Sequence variants of an antibody Fv against RelE

The starting design is an antibody Fv that sits on a largely helical surface of RelE, an addiction module toxin from Pasteurellaceae. VH lays CDR-H2 and CDR-H3 over mostly hydrophobic patches, while VL faces a more polar, mainly basic stretch. Every structure and outcome here comes from prediction, and none from a binding measurement.

Target: MQKIFKTKAFEKFARKAQISDEILLEAIYRANQGLIDADLGHFIIKQRIATNGRGRSGSYRMIIFYQINNRSYFVAGFAKNQQENLSAAEFIALKALSKIYQQLTDDELNLLLQNNKLIEIKQEISDDE

Starting design: VH: EVQLVESGGGLVQPGGSLRLSCAASGFVPFDAVMNWVRQAPGKGLEWVGEIQTNVNFYTTHYAESVKGRFTISRDDSKNSLYLQMNSLKTEDTAVYYCARDDEDILIVLLGRPPQNPWGQGTTVTVSS VL: DIVMTQTPLSLSVTPGQPASISCKSSQSVTEKAGITYLNWVLQKPGQSPQRLIYEVSKRDSGVPDRFSGSGSGTDFTLKISRVEAEDVGVYYCMQDDDNTTFGQGTKLEIK

Predicted starting complex, target first:
């Protein structure tokens, strides 16, 4: 089962935008079905979501480091009207960050979780496991 | 160690404008959230606003008391943070501090302690 | 915005004695993910503010272990197990959960 995380910065964005973990999980489930709004390479995807009754096409975009060693990470988010395209500098920064995530060991991941730099999104399992 | 030095404070009339700068030396600040905080004479600390990192699109947030009048920007190539203050009021009279909030995962992975440096402040006086 | 209320606003302590400062928020500072963005800041006389405690209970580098933070939800406490002369100044709680806000400050003095 794929493990799903959000960065501290993304958690703050999602809270202010009132984006629940269930909505984030749906974005991953769509990506797993091949429904990816933009594949930027380097394990970086962009996904749209709709919140608060606006419909799927309208509200927010998310940058996800997708399927790195069976892990996905929500890294950054923005409103549609705030950012249309990534600048060259922004994309270079995201590629560099993605490379760090590609090289994380299990011990390093646990260290980031212990220091609240990453937050695991708990997936619903059908019972008390 | 990262050091922060504010500059650009001074005396200005109500309705005027002023631009503050915050220069960082030592560790490069473009991978950290930067804040402006002010302190009116004899009063407590009041947050002015923040600016996010490059990977978070330099998104800004402001206290309601300054929203629409103040603009935060940064230039990571110059290790500098800015506060543009327009339509100044007497209640904006304060010492203005910049502060860096260390959010880099690399610091954690390298086992370095997180740092939250503050500058020494620059004084803005808004008076007729 | 989340309002932070500190008590007491002034505290006078004999050296070597404990001190305790309370901070109450108008709404919960703890997020659904379990992260609590509650900090304590000290401003010594004539100096810039400096952070002492982040995430409720984690001490910043160089902060003595006589300083401890605790709390959850809306109620937070900073404790100094044995006050020293160098501890004088104004202590602020602050939340960074939704647009940063500071408490009014608690002035600590030595008797």
């Amino acid at each position: 089962m794929q493990k799903i995380f959000k960065t501290k910065a993304f958690e703050k964005f999602a809270r202010k935008a009132q984006i629940s973990d269930e909505i984030l999980l749906e974005a991953i489930y769509r990506a797993n079905q091949g429904l990816i709004d933009a594949d930027l390479g380097h394990f970086i995807i962009k996904q749209r979501i709709a919140t608060n009754g606006r419909g799927r096409s309208g509200s927010y975009r998310m940058i996800i480091f997708y399927q790195i060693n069976n892990r996905s990470y929500f890294v950054a988010g923005f409103a549609k009207n705030q950012q249309e395209n990534l600048s060259a500098a922004e994309f270079i920064a995201l590629k560099a960050l993605s490379k760090i995530y590609q090289q994380l060991t299990d011990d390093e991941l646990n260290l980031l979780l212990q220091n609240n730099k990453l937050i695991e999104i708990k997936q619903e399992i059908s019972d008390d496991e | 160690e990262v050091q922060l030095v504010e500059s650009g404070g001074g005396l200005v009339q109500p309705g005027g404008s002023l631009r503050l700068s915050c220069a960082a030396s030592g560790f490069v600040p473009f991978d950290a959230v930067m804040n402006w905080v002010r302190q009116a004479p004899g009063k407590g600390l009041e947050w002015v606003g923040e600016i996010q990192t490059n990977v978070n699109f330099y998104t800004t947030h402001y206290a309601e008391s300054v929203k629409g009048r103040f603009t935060i920007s940064r230039d990571d190539s110059k290790n500098s943070l800015y506060l543009q203050m327009n339509s100044l009021k007497t209640e904006d009279t304060a010492v203005y501090y910049c502060a860096r909030d260390d959010e880099d995962i690399l610091i954690v992975l390298l086992g370095r302690p997180p740092q939250n440096p503050w500058g020494q402040g620059t004084t803005v006086t808004v008076s007729s | 915005d989340i309002v932070m209320t500190q008590t007491p606003l002034s505290l006078s302590v004999t050296p070597g004695q404990p001190a305790s400062i309370s901070c109450k928020s108008s709404q919960s500072v703890t997020e659904k993910a379990g992260i609590t963005y509650l900090n304590w800041v000290l401003q010594k006389p004539g100096q810039s503010p400096q952070r002492l405690i982040y995430e409720v209970s984690k001490r910043d580098s160089g902060v003595p272990d006589r300083f401890s933070g605790s709390g959850s939800g809306t109620d937070f406490t900073l404790k100094i197990s044995r006050v020293e002369a160098e501890d004088v100044g104004v202590y602020y709680c602050m939340q960074d959960d939704d647009n940063t806000t500071f408490g009014q400050g608690t002035k600590l003095e030595i008797k």

Numbering is sequential along each chain, with no antibody scheme applied. Binder residues are marked VH or VL, and unmarked residues belong to RelE. Each candidate is built on, and compared with, the best design so far, the incumbent.

VL K58P replaces a CDR-L2 lysine that only grazes Q114, N115 and N116. The candidate scores above the start and becomes the incumbent. Proline makes no lasting target contact, while elsewhere VH V55 reaches L97 and VL D98 loses its salt bridge to K16. These contacts do not clearly explain the gain.

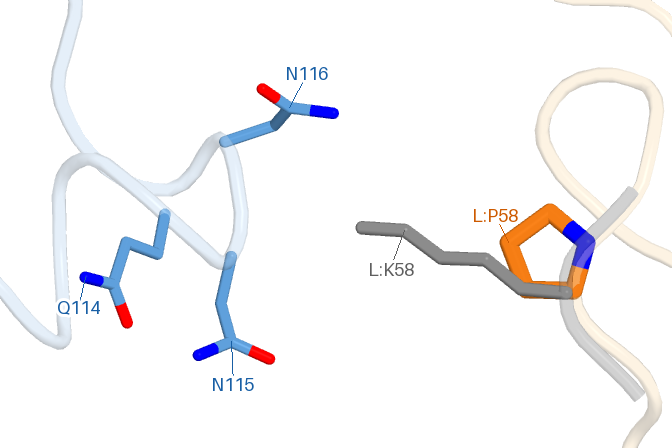
VL K58P beside Q114, N115 and N116, with the old side chain in gray, the new one in orange and target residues in blue. Here and below, any dashes link polar atoms that lie close in one sampled model; a bond that most other predictions lack is treated as absent in the text.

VH N56L + VL E31Y changes a CDR-H2 asparagine in light contact with A9, V75 and A76, and a CDR-L1 glutamate lying against the like-charged E11. The pair scores far below the incumbent. The leucine rests on A9 and A76 and the tyrosine on R15, but this candidate alone cannot separate their effects.

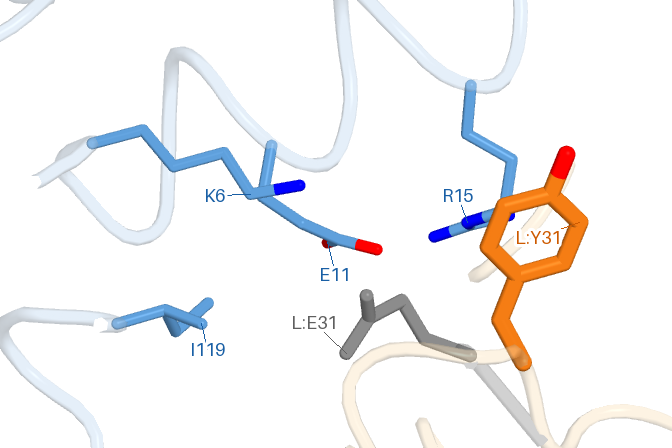
VL E31Y with K6, E11, R15 and I119.

VL E31Y + VL A33L replaces the same glutamate beside E11, along with an alanine that brushes I119. This combination scores below the incumbent. Here the tyrosine lies against E11, and the leucine only skims K122, so its extra nonpolar surface seems to find little to cover.

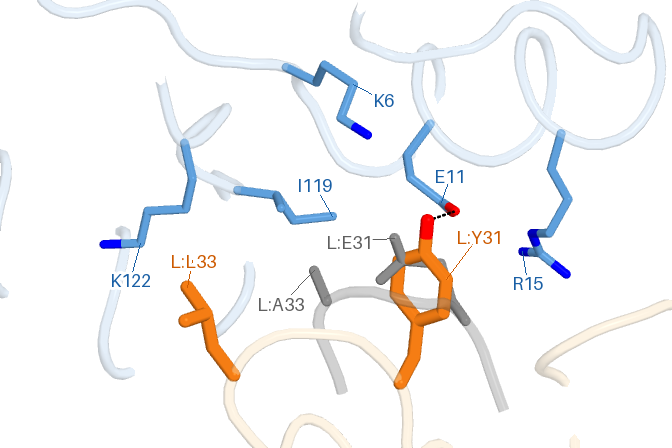
VL E31Y + VL A33L with E11, R15, I119 and K122.

VH F57S removes a CDR-H2 ring nestled among I63, A76, F78, L86 and E90. The score falls far below the incumbent's. Serine keeps only marginal contact with Q83 and E90, probably leaving a hydrophobic hollow unfilled.

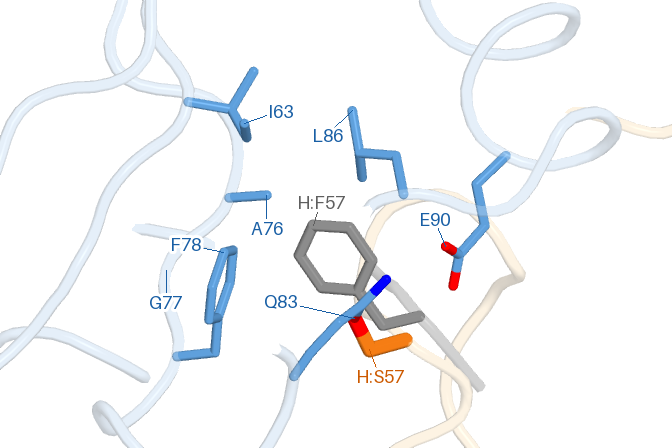
VH F57S among I63, A76, F78, Q83, L86 and E90.

VH N56F puts a ring in place of the asparagine that grazes A9, V75 and A76. It scores far below the incumbent. The ring presses on all three and VL D96 gains a salt bridge to K12, but VH V55 loses L97 and VH F57 loses A76. The added bulk may unseat its neighbors in the loop.

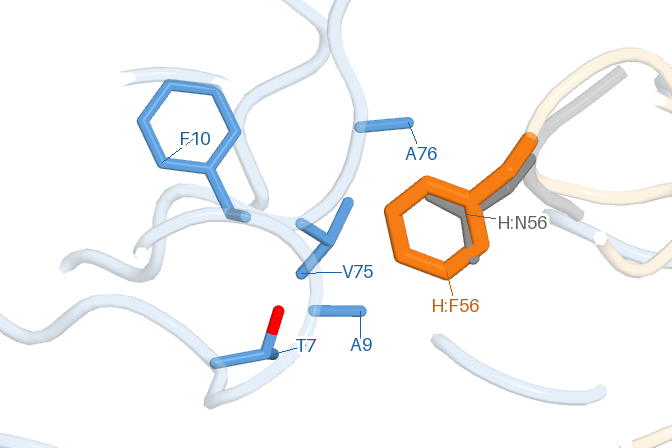
VH N56F with A9, V75 and A76.

VL E31Y, now alone, swaps out the glutamate next to E11. The result is level with the incumbent, which stays. Tyrosine leans on R15 with no net benefit. The losses in the two earlier pairs therefore likely come from VH N56L and VL A33L, either by themselves or in combination with the tyrosine.

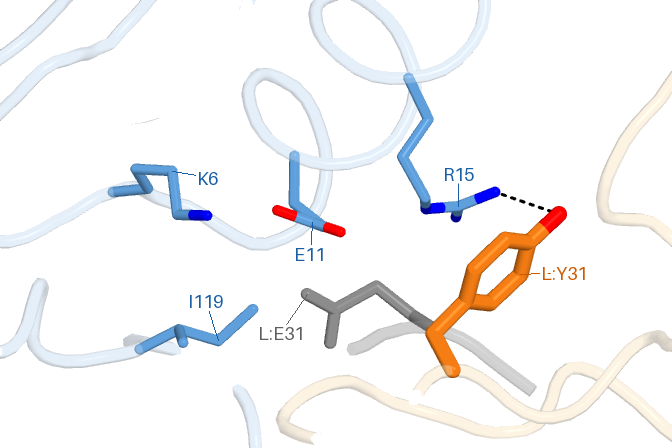
VL E31Y near K6, E11, R15 and I119.

VH I105P alters a CDR-H3 isoleucine seated against Y101, L112 and K117. This candidate scores far below the incumbent. Its placement on RelE is too uncertain for contacts to be read. Proline plausibly both sacrifices hydrophobic packing and distorts the loop backbone.

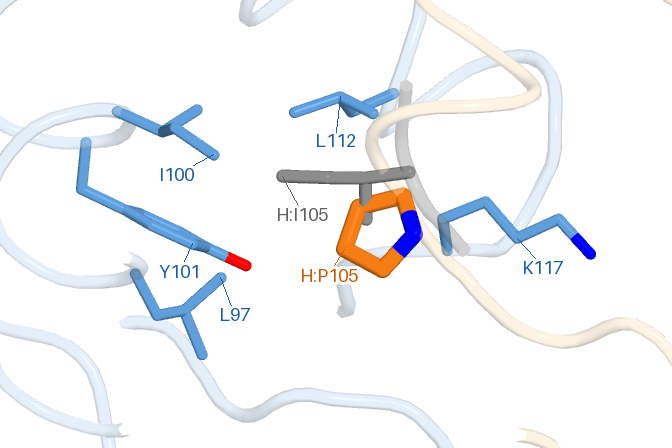
VH I105P with Y101, L112 and K117.

VH V55I adds one carbon to a CDR-H2 valine touching A93, L94 and L97. It scores about even with the incumbent, and valine is kept. Isoleucine meets the same residues, suggesting that the site has a little spare room but offers nothing for filling it.

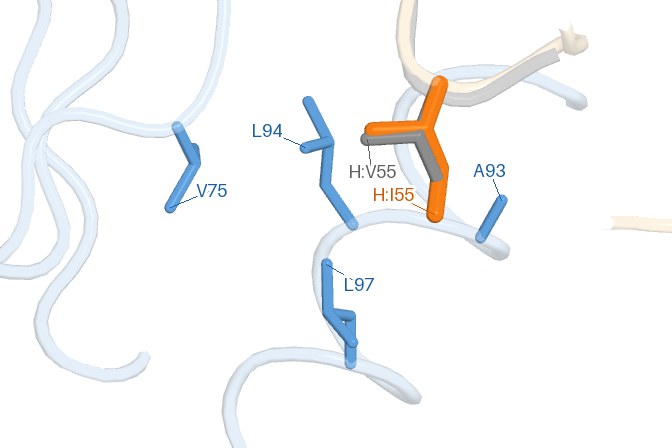
VH V55I against A93, L94 and L97.

VH I105W installs a large aromatic where isoleucine meets Y101, L112 and K117. The score lands far below the incumbent's, and no reliable binding pose emerges. Taken with the proline result, this suggests that the site depends on isoleucine's size and shape as well as its hydrophobicity.

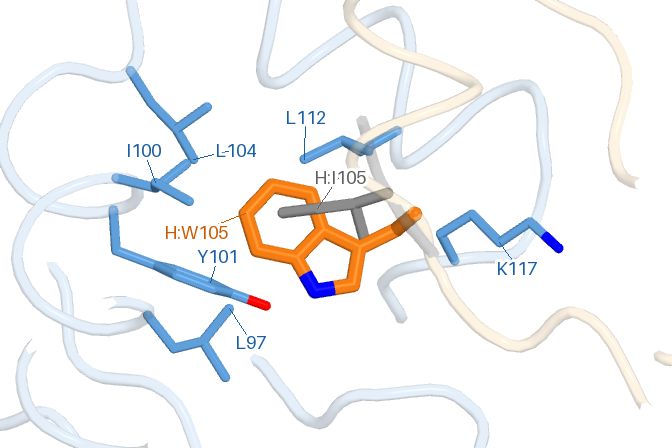
VH I105W with I100, Y101, L104, L112 and K117.

VH V55W exchanges the valine on A93, L94 and L97 for tryptophan. It scores far below the incumbent. Tryptophan retains those partners, yet VH N54 loses contact with E90 and VH F57 with A76. A site that tolerates isoleucine apparently cannot take an indole without shifting the loop.

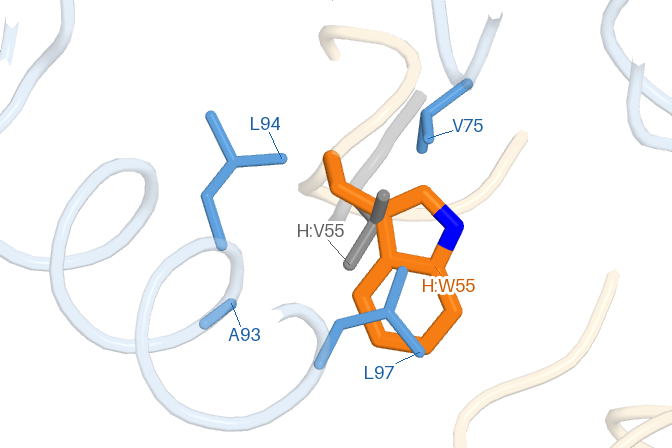
VH V55W beside V75, A93, L94 and L97.

VL Y37L replaces a CDR-L1 tyrosine lying along K8 and K12. The candidate comes in far below the incumbent and cannot be placed on the target with confidence. A flat ring with a hydroxyl probably suits these long, charged side chains better than a branched hydrocarbon does.

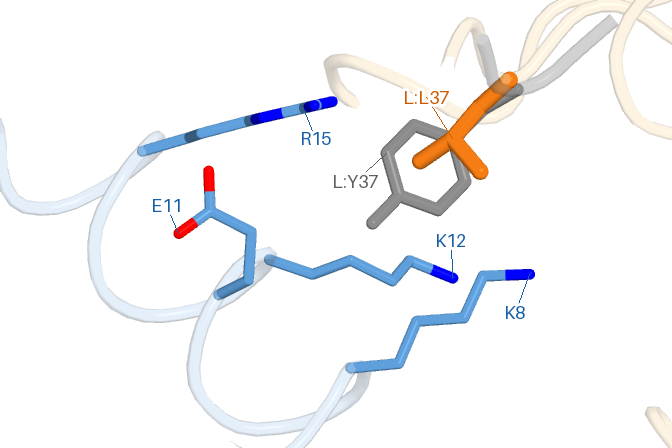
VL Y37L with K8, E11, K12 and R15.

VH F57K substitutes lysine for the phenylalanine contacting I63, A76, F78, L86 and E90. It scores far below the incumbent, with no dependable model of the complex. Burying a charge is generally costly, and together with serine this points to a need for nonpolar bulk here.

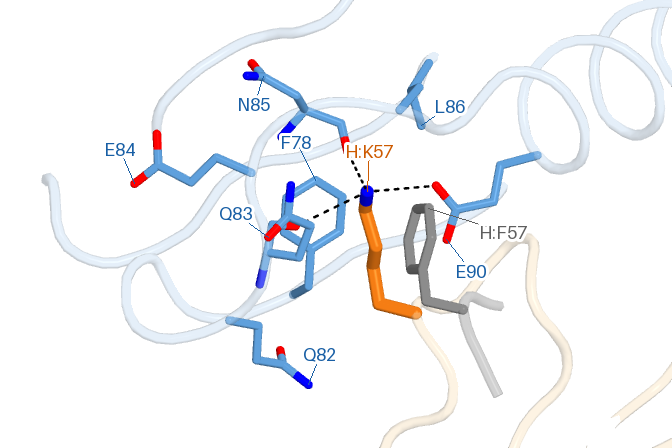
VH F57K near F78, Q83, L86 and E90.

VL D97F trades a CDR-L3 aspartate, salt-bridged to R15, for phenylalanine. It scores far above the incumbent and takes its place. The ring lies against R15, and the residue's backbone hydrogen bonds to that arginine. Elsewhere, salt bridges form from VH E50 to K12 and from VL K32 to D21, and VL E55 settles against N116. Covering the arginine with a ring may be worth more than a salt bridge that competes with water, though the other new contacts could contribute.

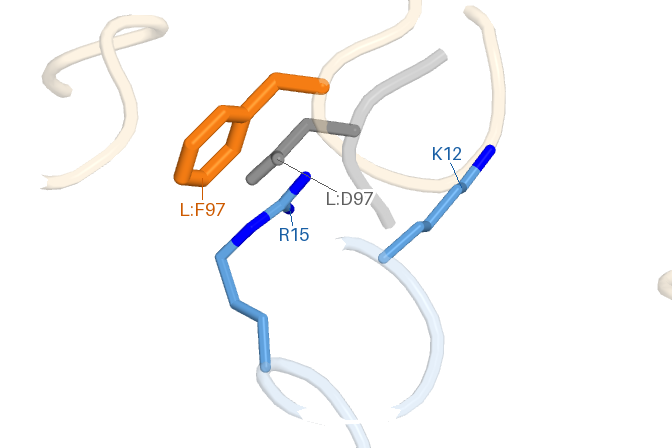
VL D97F with K12 and R15.

VH N54L + VL E31N changes a CDR-H2 asparagine that just reaches A89, E90 and A93, and the glutamate beside E11. Scoring above the incumbent, the pair is carried forward. Leucine sits snugly on those three helix residues, and the new asparagine hydrogen bonds to E11. The VL K32 bridge to D21 and the VL E55 packing against N116 are lost. Fuller packing and relief of charge repulsion are both plausible reasons, but neither mutation is tested alone.

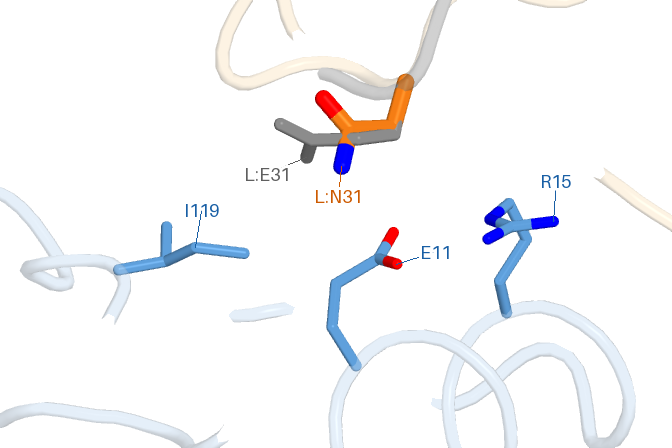
VL E31N with E11, R15 and I119.

VL D98E lengthens a CDR-L3 aspartate that, in the current incumbent, forms a salt bridge with K16. The score is essentially unchanged, so aspartate stays. Glutamate gives up the bridge and merely brushes K12 and R15, which suggests that this ion pair contributes little.

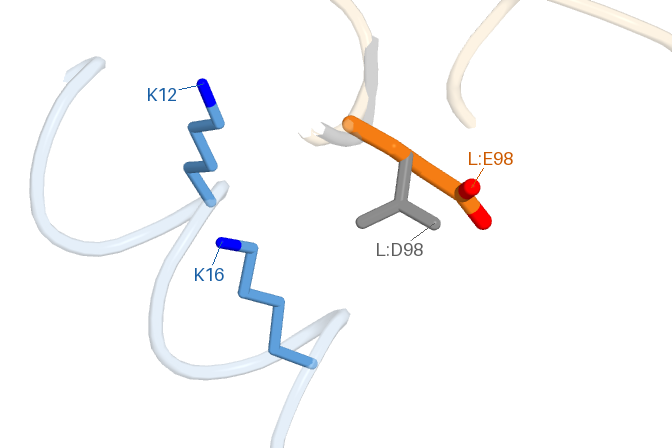
VL D98E near K12 and K16.

VH L54Q puts a polar side chain where leucine contacts A89, E90 and A93. It scores on a par with the incumbent, and leucine remains. Glutamine covers the same residues, while VH V55 picks up L97 and VL E55 packs against N116. Reach may matter more than hydrophobicity at this position.

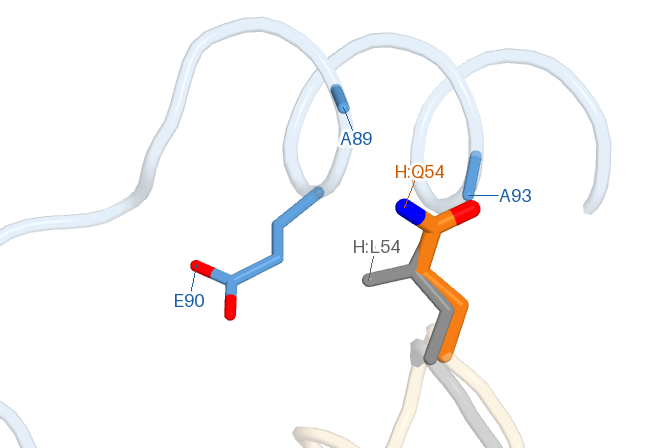
VH L54Q against A89, E90 and A93.

The best design of the series is VH N54L + VL E31N + VL K58P + VL D97F. It scores far above the start, and its interface is predicted with confidence.

Final design: VH: EVQLVESGGGLVQPGGSLRLSCAASGFVPFDAVMNWVRQAPGKGLEWVGEIQTLVNFYTTHYAESVKGRFTISRDDSKNSLYLQMNSLKTEDTAVYYCARDDEDILIVLLGRPPQNPWGQGTTVTVSS VL: DIVMTQTPLSLSVTPGQPASISCKSSQSVTNKAGITYLNWVLQKPGQSPQRLIYEVSPRDSGVPDRFSGSGSGTDFTLKISRVEAEDVGVYYCMQDFDNTTFGQGTKLEIK

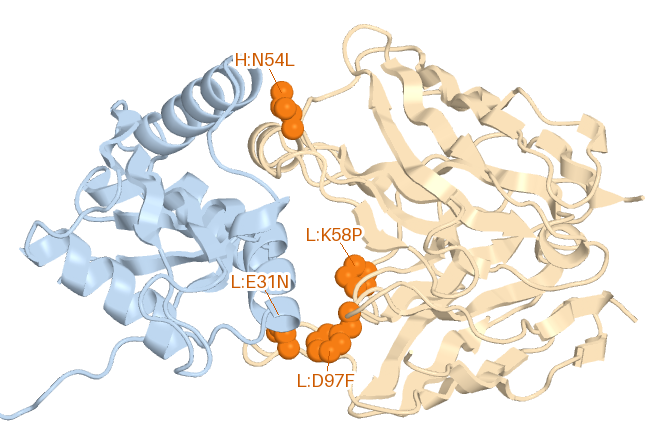
The whole final complex, with RelE in pale blue, the Fv in pale orange and side chains that differ from the start as orange spheres.

Against RelE, the predictions favor closely fitted hydrophobic contacts from VH. That means phenylalanine at VH 57 against A76, F78 and L86, valine or isoleucine at VH 55 on A93 and L94, and isoleucine at VH 105 against Y101 and L112. VH V108 and VH L109 extend this surface but are not varied here. VH 54 takes leucine or glutamine equally well.

On the charged face, they favor aromatic rings alongside the basic side chains, with tyrosine at VL 37 by K8 and phenylalanine at VL 97 on R15. A neutral hydrogen-bonding residue at VL 31 appears to suit E11, although it is only seen as part of a pair, and proline is preferred to lysine at VL 58 for reasons that remain unclear. The changes to avoid are small or charged residues at VH 57, tryptophan at VH 55, proline or tryptophan at VH 105, leucine at VL 37, bulky hydrophobic residues at VH 56, and probably leucine at VL 33.